Client: The target is a ChrR-like cupin domain-containing protein from Pseudomonadota: MLKASIFLSALFLAAQAASAAEVGSNVAPLSFGKDQTIVDIGKAVWGPLKVEGLPEGGEIAVLRGDLSKGDAEVLLRFPPGYVVPNHSHTSDEVYLWLSGAFTLVAHDGTRTAFNGPAYISFPGNAPPHGLECGASAPCVLYLKYSRPFDIQYFPEPPPKR

The starting minibinder is: DLEEFYIAVMKEFNARGIRIKRFEEVDYDDKGRYVAIIEDTAGNYYEATHIGPDEVRVKQIKR

Folding the sequences together gives this model.
Amino acid sequence: MLKASIFLSALFLAAQAASAAEVGSNVAPLSFGKDQTIVDIGKAVWGPLKVEGLPEGGEIAVLRGDLSKGDAEVLLRFPPGYVVPNHSHTSDEVYLWLSGAFTLVAHDGTRTAFNGPAYISFPGNAPPHGLECGASAPCVLYLKYSRPFDIQYFPEPPPKR
Amino acid sequence: DLEEFYIAVMKEFNARGIRIKRFEEVDYDDKGRYVAIIEDTAGNYYEATHIGPDEVRVKQIKR
């Protein structure tokens, strides 16, 4: 009986995915054929972003794939004032910053502020970068990873001489 | 420059098959060259010195 309840819950979610009343929801996305993924971003399923070295309060929603295996696409949501310390990845990263003002911090400490959406491409094994969500509103961004997720942290750079 | 140093370190560690966890410290030595203390994902530590544009000297150290 408990086993049947688990199957019924999974089948129940799958059965409700085809409801005509909720066409295009991210819990029941439209399928336009084999190997297509369609997600209503407004109904994304958010969970805590838990990465060693990152502050608490970040959130992640997986759109496609598995971060541990590479070739993954996710949304991140940062609370106002959230700071991602200087870091790099072995994976290429493609960002589409969808909302919220933010600051990029370059490997040498140079800070550049942005008020609106931005496209950012970081090759893997590049010099580090930091990210700071502005204090006024949450930040929402899309990320695509090409390789399995990893992260390397960097200290503040020494003063220029 | 610092960008050259970071790229050279990451290339050298990749060539050695060593996965970096963090650059624990980055500073100048007494000759004005960049030097870094690096921890790998296995808990080993290294000192890397920038000795040419594309070249670093790496030695394992104890912490």

Consultant: Every structure and every effect on binding here is computed, not measured.

Client: What does F23N+E24D do to the binder?

Consultant: It scores far below the starting design, which stays as the working design. Binder F23 normally rests against target F154 and makes a backbone hydrogen bond with target Y153, while E24 only grazes target P155. The mutant has no reliable predicted pose, so losing the aromatic ring is only a plausible cause.

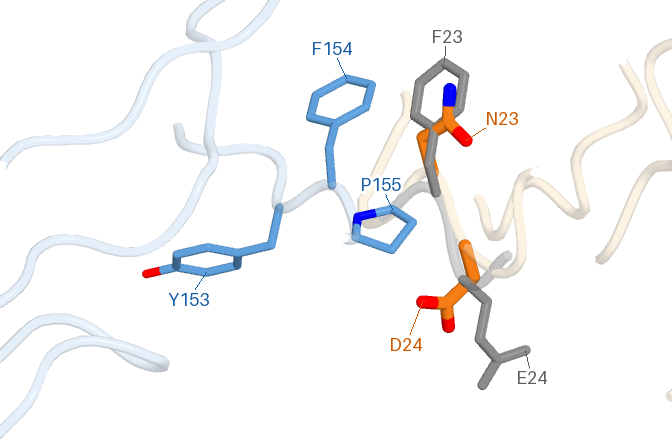
F23N+E24D beside target Y153, F154 and P155, with old side chains gray, new ones orange and target residues blue. The close-ups each come from a single predicted structure, whose polar contacts are dashed; only those that persist from model to model count as bonds in the text.

Client: And Y6I+F23M+D27F?

Consultant: Predicted affinity is lower, so these are dropped. In the binder's helix, I6 keeps tyrosine's contacts with target P128 and F154 but loses H107. M23 preserves the backbone bond and reaches target P155, while F27 finds no lasting partner. Giving up two interface rings may cost more than methionine recovers.

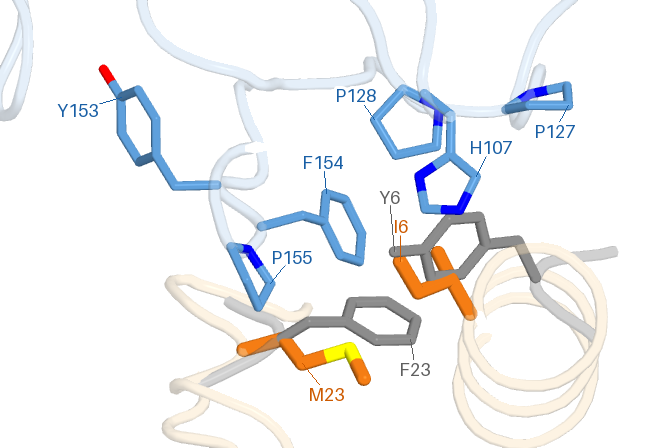
Y6I+F23M with target H107, P127, P128 and Y153 to P155.

Client: What about N14D+E24V+E39L?

Consultant: This mutant is predicted to boost binding and becomes the working design. Binder N14 has no steady partner, whereas D14 forms a salt bridge with target R147, hydrogen-bonds to N125 and touches T90. Positions 24 and 39 gain no contacts. Pairing an acid with the arginine is the likeliest explanation, though three residues change together.

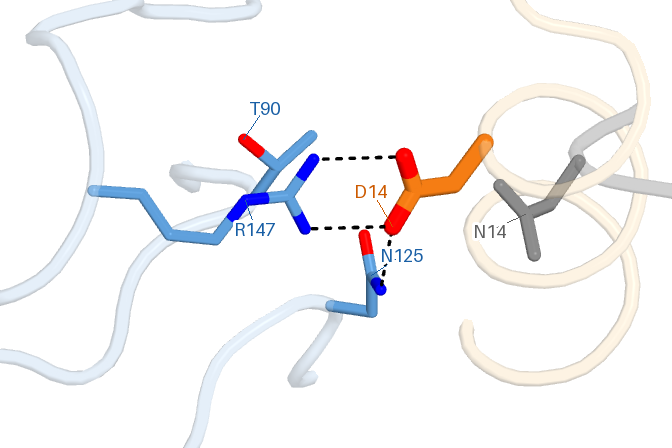
N14D with target T90, N125 and R147.

Client: How does K11H+V24A fare?

Consultant: It scores level with the working design and is not kept. Binder H11 sits against target N125 more fully than lysine does, but A24 loses a faint touch on target P155, and binder M10 leaves target F154. These shifts may cancel out.

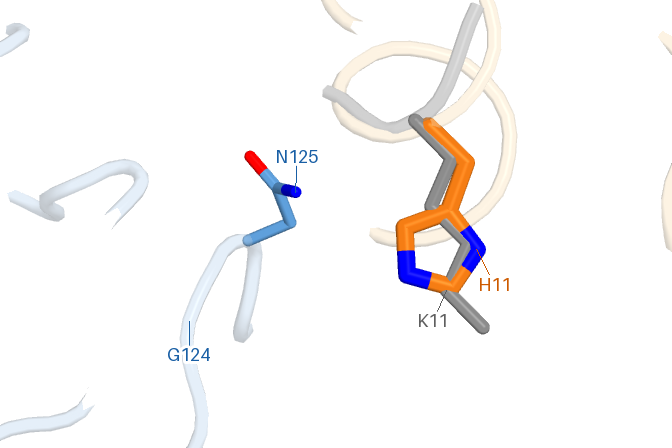
K11H near target G124 and N125.

Client: And I7V+T41V?

Consultant: Predicted affinity is higher, and both mutations join the working design. Binder V7 lies on target P127 just as isoleucine does, and position 41 stays off the interface. Binder M10 gains target S88, so the smaller valine may let the helix settle, but the contacts explain little here.

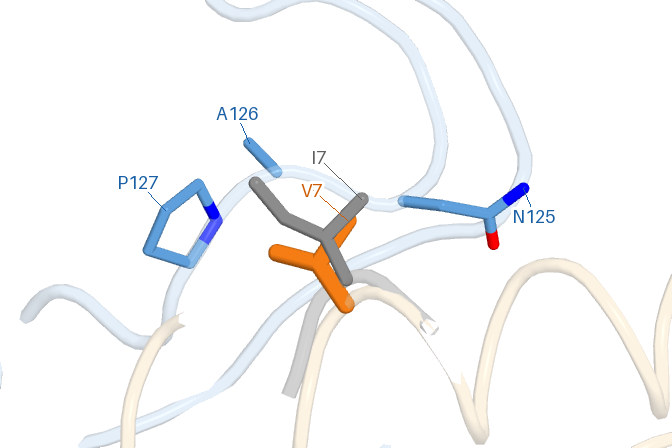
I7V beside target N125, A126 and P127.

Client: What happens with M10Y+I20L?

Consultant: The pair is predicted to diminish binding sharply and is discarded. Binder M10 nestles among target S88, N125, Q152 and F154. Tyrosine hydrogen-bonds to Q152 but loses S88, while L20 largely gives up isoleucine's contact with Q152. Binder D14 also loses target T90 and its bond to N125, suggesting that the rigid ring displaces the helix.

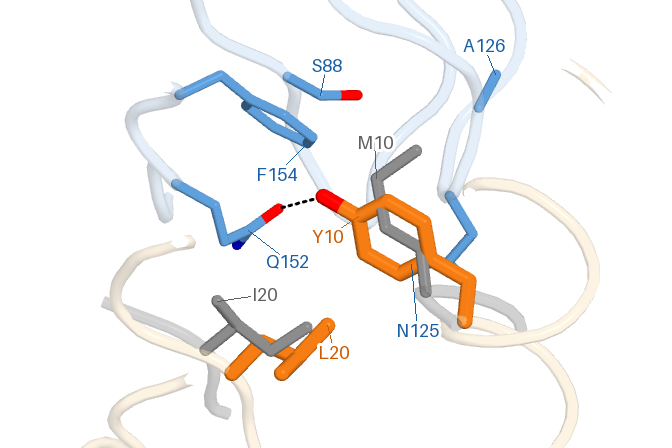
M10Y+I20L with target S88, N125, A126, Q152 and F154.

Client: And M10T+Y28W?

Consultant: Predicted affinity is essentially unchanged, so the working design stands. Binder T10 keeps all of methionine's partners except target S88. W28 still touches target R161 but loses tyrosine's contact with P158 and its hydrogen bond to the P159 backbone. A compact, uncharged residue seems acceptable at position 10.

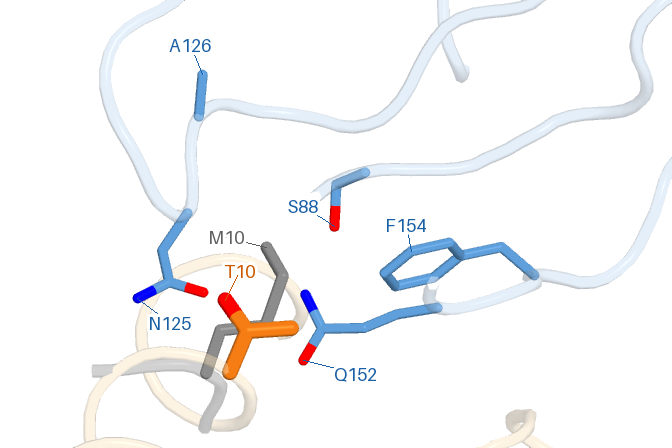
M10T among target S88, N125, A126, Q152 and F154.

Client: What does G52A+K59R do?

Consultant: It scores about the same, and neither mutation is adopted. Both binder positions lie on strands away from the interface, before and after. A backbone hydrogen bond from binder G32 to target R161 disappears at no apparent cost.

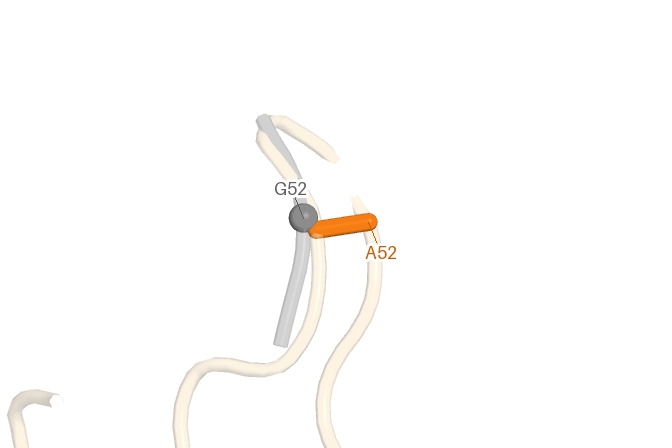
G52A, with no target residue near enough to draw.

Client: How about E3R+R22L?

Consultant: Predicted affinity is far lower, and the mutant is set aside. In the working design, binder E3 lies against target H107 and P127, and R22 against target Y153. Arginine reverses the charge at position 3 and leucine removes it at 22, but with no dependable pose, the cause remains open.

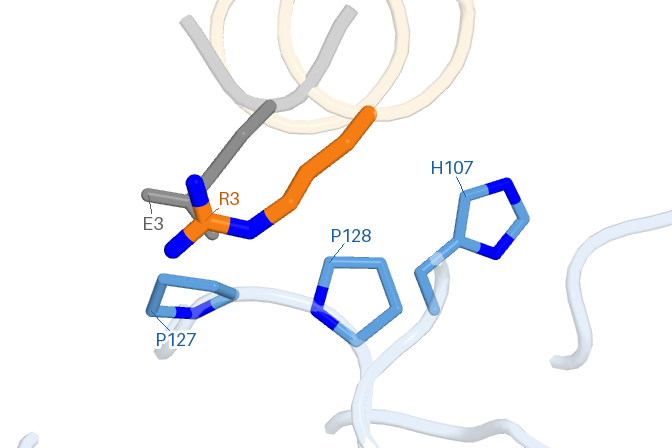
E3R near target H107, P127 and P128.

Client: And L2F+Y6R+K21E?

Consultant: This scores far below the working design and is not carried forward. Binder K21 forms a salt bridge with target E52, so glutamate probably turns attraction into repulsion. F2 trades target P157 for H107. R6 keeps target P128 and F154 and adds hydrogen bonds to the N125 and A126 backbone, but binder V7 and M10 lose contacts nearby.

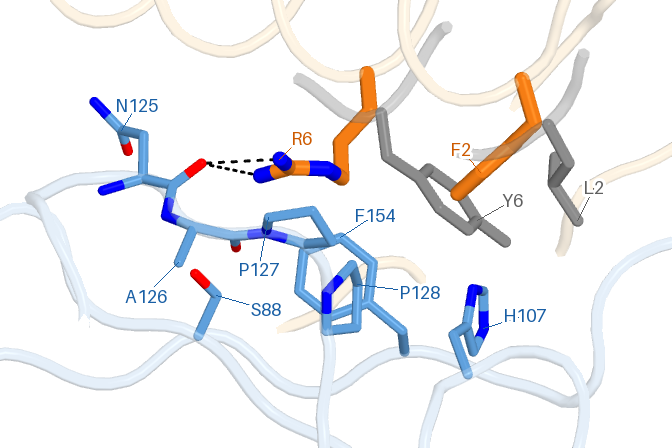
L2F+Y6R with target S88, H107, N125 to P128 and F154.

Client: What about M10R+K21Y+Y28F?

Consultant: A large drop in binding is predicted, so the working design stays. Binder R10 hydrogen-bonds to target S88 and the N125 and A126 backbone, but leaves Q152 and F154. Y21 touches target E52 without a salt bridge, and F28 lacks the hydroxyl to bond with target P159. Binder D14 also loses its bond to target N125. The new polar contacts seem a poor exchange.

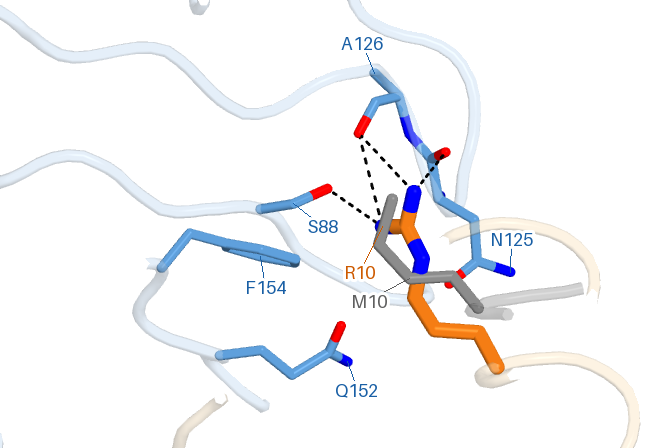
M10R among target S88, N125, A126, Q152 and F154.

Client: And D14Y+R22N?

Consultant: Predicted affinity is much lower, and both are rejected. Binder Y14 still touches target T90 and hydrogen-bonds to R147, but the salt bridge and the bond to N125 are gone. N22 stays against target Y153. A neutral hydroxyl probably cannot replace the acid, although losing arginine at 22 may contribute.

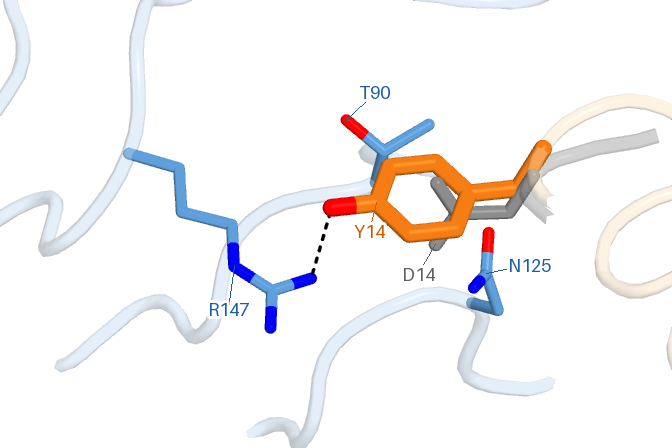
D14Y with target T90, N125 and R147.

Client: How does D14N+F23I compare?

Consultant: It scores below the working design, which is retained. Binder N14 is nearly the shape of aspartate, yet it loses target T90, N125 and R147, which points to the importance of charge. I23 keeps phenylalanine's partners, target Y153, F154 and P155. Binder M10 slips off target S88 and F154, so either mutation could be involved.

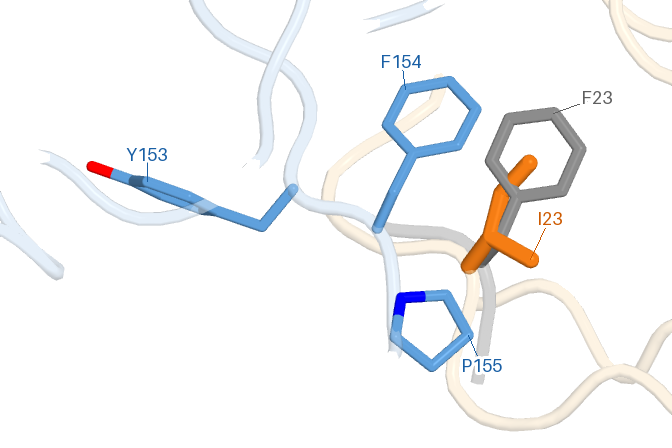
F23I beside target Y153, F154 and P155.

Client: And K11L+K21M+R22D?

Consultant: These are predicted to diminish binding greatly and are left out. Binder M21 keeps the backbone bond to target Y153 but has no charge to pair with E52. The short D22 hardly reaches Y153, whose ring arginine lies against. L11 gains contact with target N125, apparently too little to offset losing both positive residues on the strand.

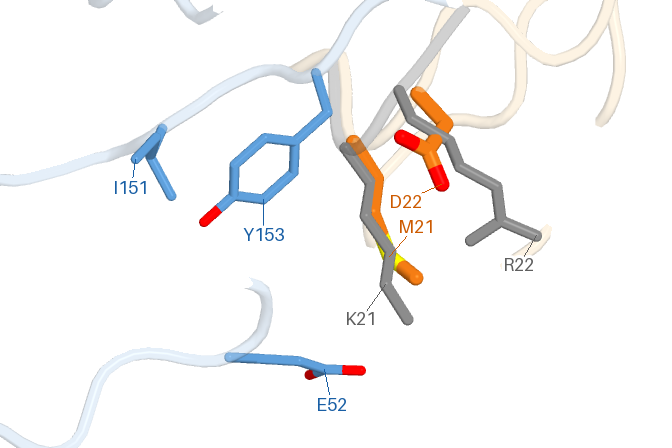
K21M+R22D near target E52, I151 and Y153.

Client: What does M10K+V41T do?

Consultant: The mutant scores far below the working design and goes no further. Binder K10 hydrogen-bonds to target S88 and N125 but gives up methionine's packing, including on F154. Binder V7 loses target P127, and D14 loses T90 and its N125 bond. Position 41 touches nothing either way, so a charge in this enclosed spot is the likelier problem.

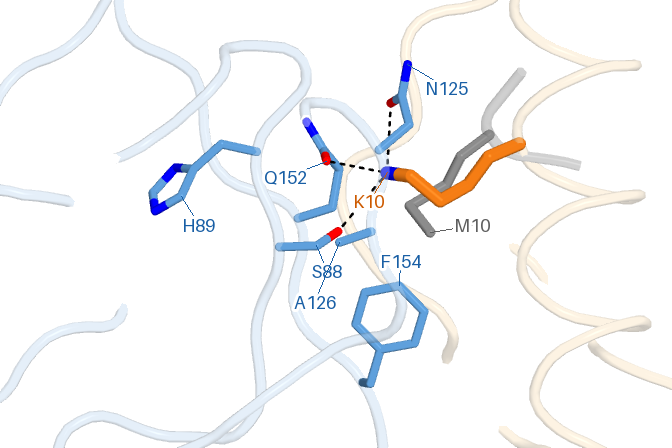
M10K among target S88, H89, N125, A126, Q152 and F154.

Client: And M10A+R22K+R33Q?

Consultant: Predicted affinity is lower, so nothing is carried forward. Of methionine's partners, binder A10 reaches only target N125. K22 remains against target Y153, and Q33 loses a marginal touch on target R161. Alanine probably leaves the site underfilled.

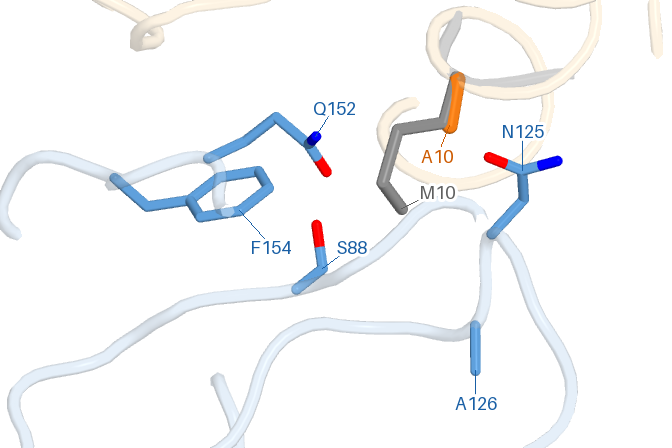
M10A with target S88, N125, A126, Q152 and F154.

Client: What about V9T+Y28K+G52A?

Consultant: This scores above the working design and replaces it. Binder K28 gives up tyrosine's contacts with target P158, P159 and R161, while T9 and A52 stay off the interface. Binder L2, F23 and V26 also lose contacts with prolines in the target's tail. The contacts do not explain the gain, but they suggest that gripping the tail's far end is dispensable.

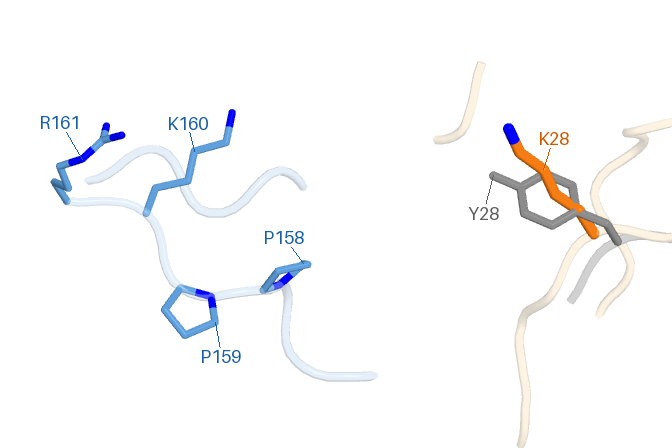
Y28K near target P158, P159, K160 and R161.

Client: Which design is best overall?

Consultant: That last mutant, carrying I7V+V9T+N14D+E24V+Y28K+E39L+T41V+G52A. It scores far above the start and has a confidently predicted interface. Its sequence is: DLEEFYVATMKEFDARGIRIKRFVEVDKDDKGRYVAIILDVAGNYYEATHIAPDEVRVKQIKR

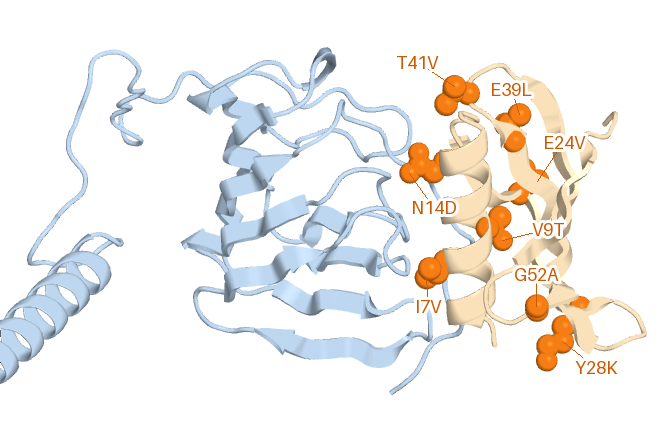
The final complex, with the target pale blue, the binder pale orange and side chains that differ from the start as orange spheres.

Client: So what does this target want from a binder?

Consultant: The predictions favor a helix and a strand lying against the target's loops, though combined mutations make each preference an inference. On the helix, they favor E3 by target H107 and P127, an aromatic residue at 6 over P128 and F154, and a small hydrophobic one at 7 on P127. Position 10 suits methionine, with threonine tolerated, and position 14 suits aspartate facing target R147 and N125.

Binder I20 rests on target Q152. On the strand, the backbone at 21 and 23 pairs with target Y153. The predictions favor lysine at 21 for target E52, a long positive side chain at 22 along Y153, phenylalanine at 23 against F154, and valine at 26 on P155.

They disfavor tyrosine, alanine or a positive charge at 10, losing the acid at 14, removing the positive charges at 21 and 22, and trading hydrophobic packing for extra hydrogen bonds.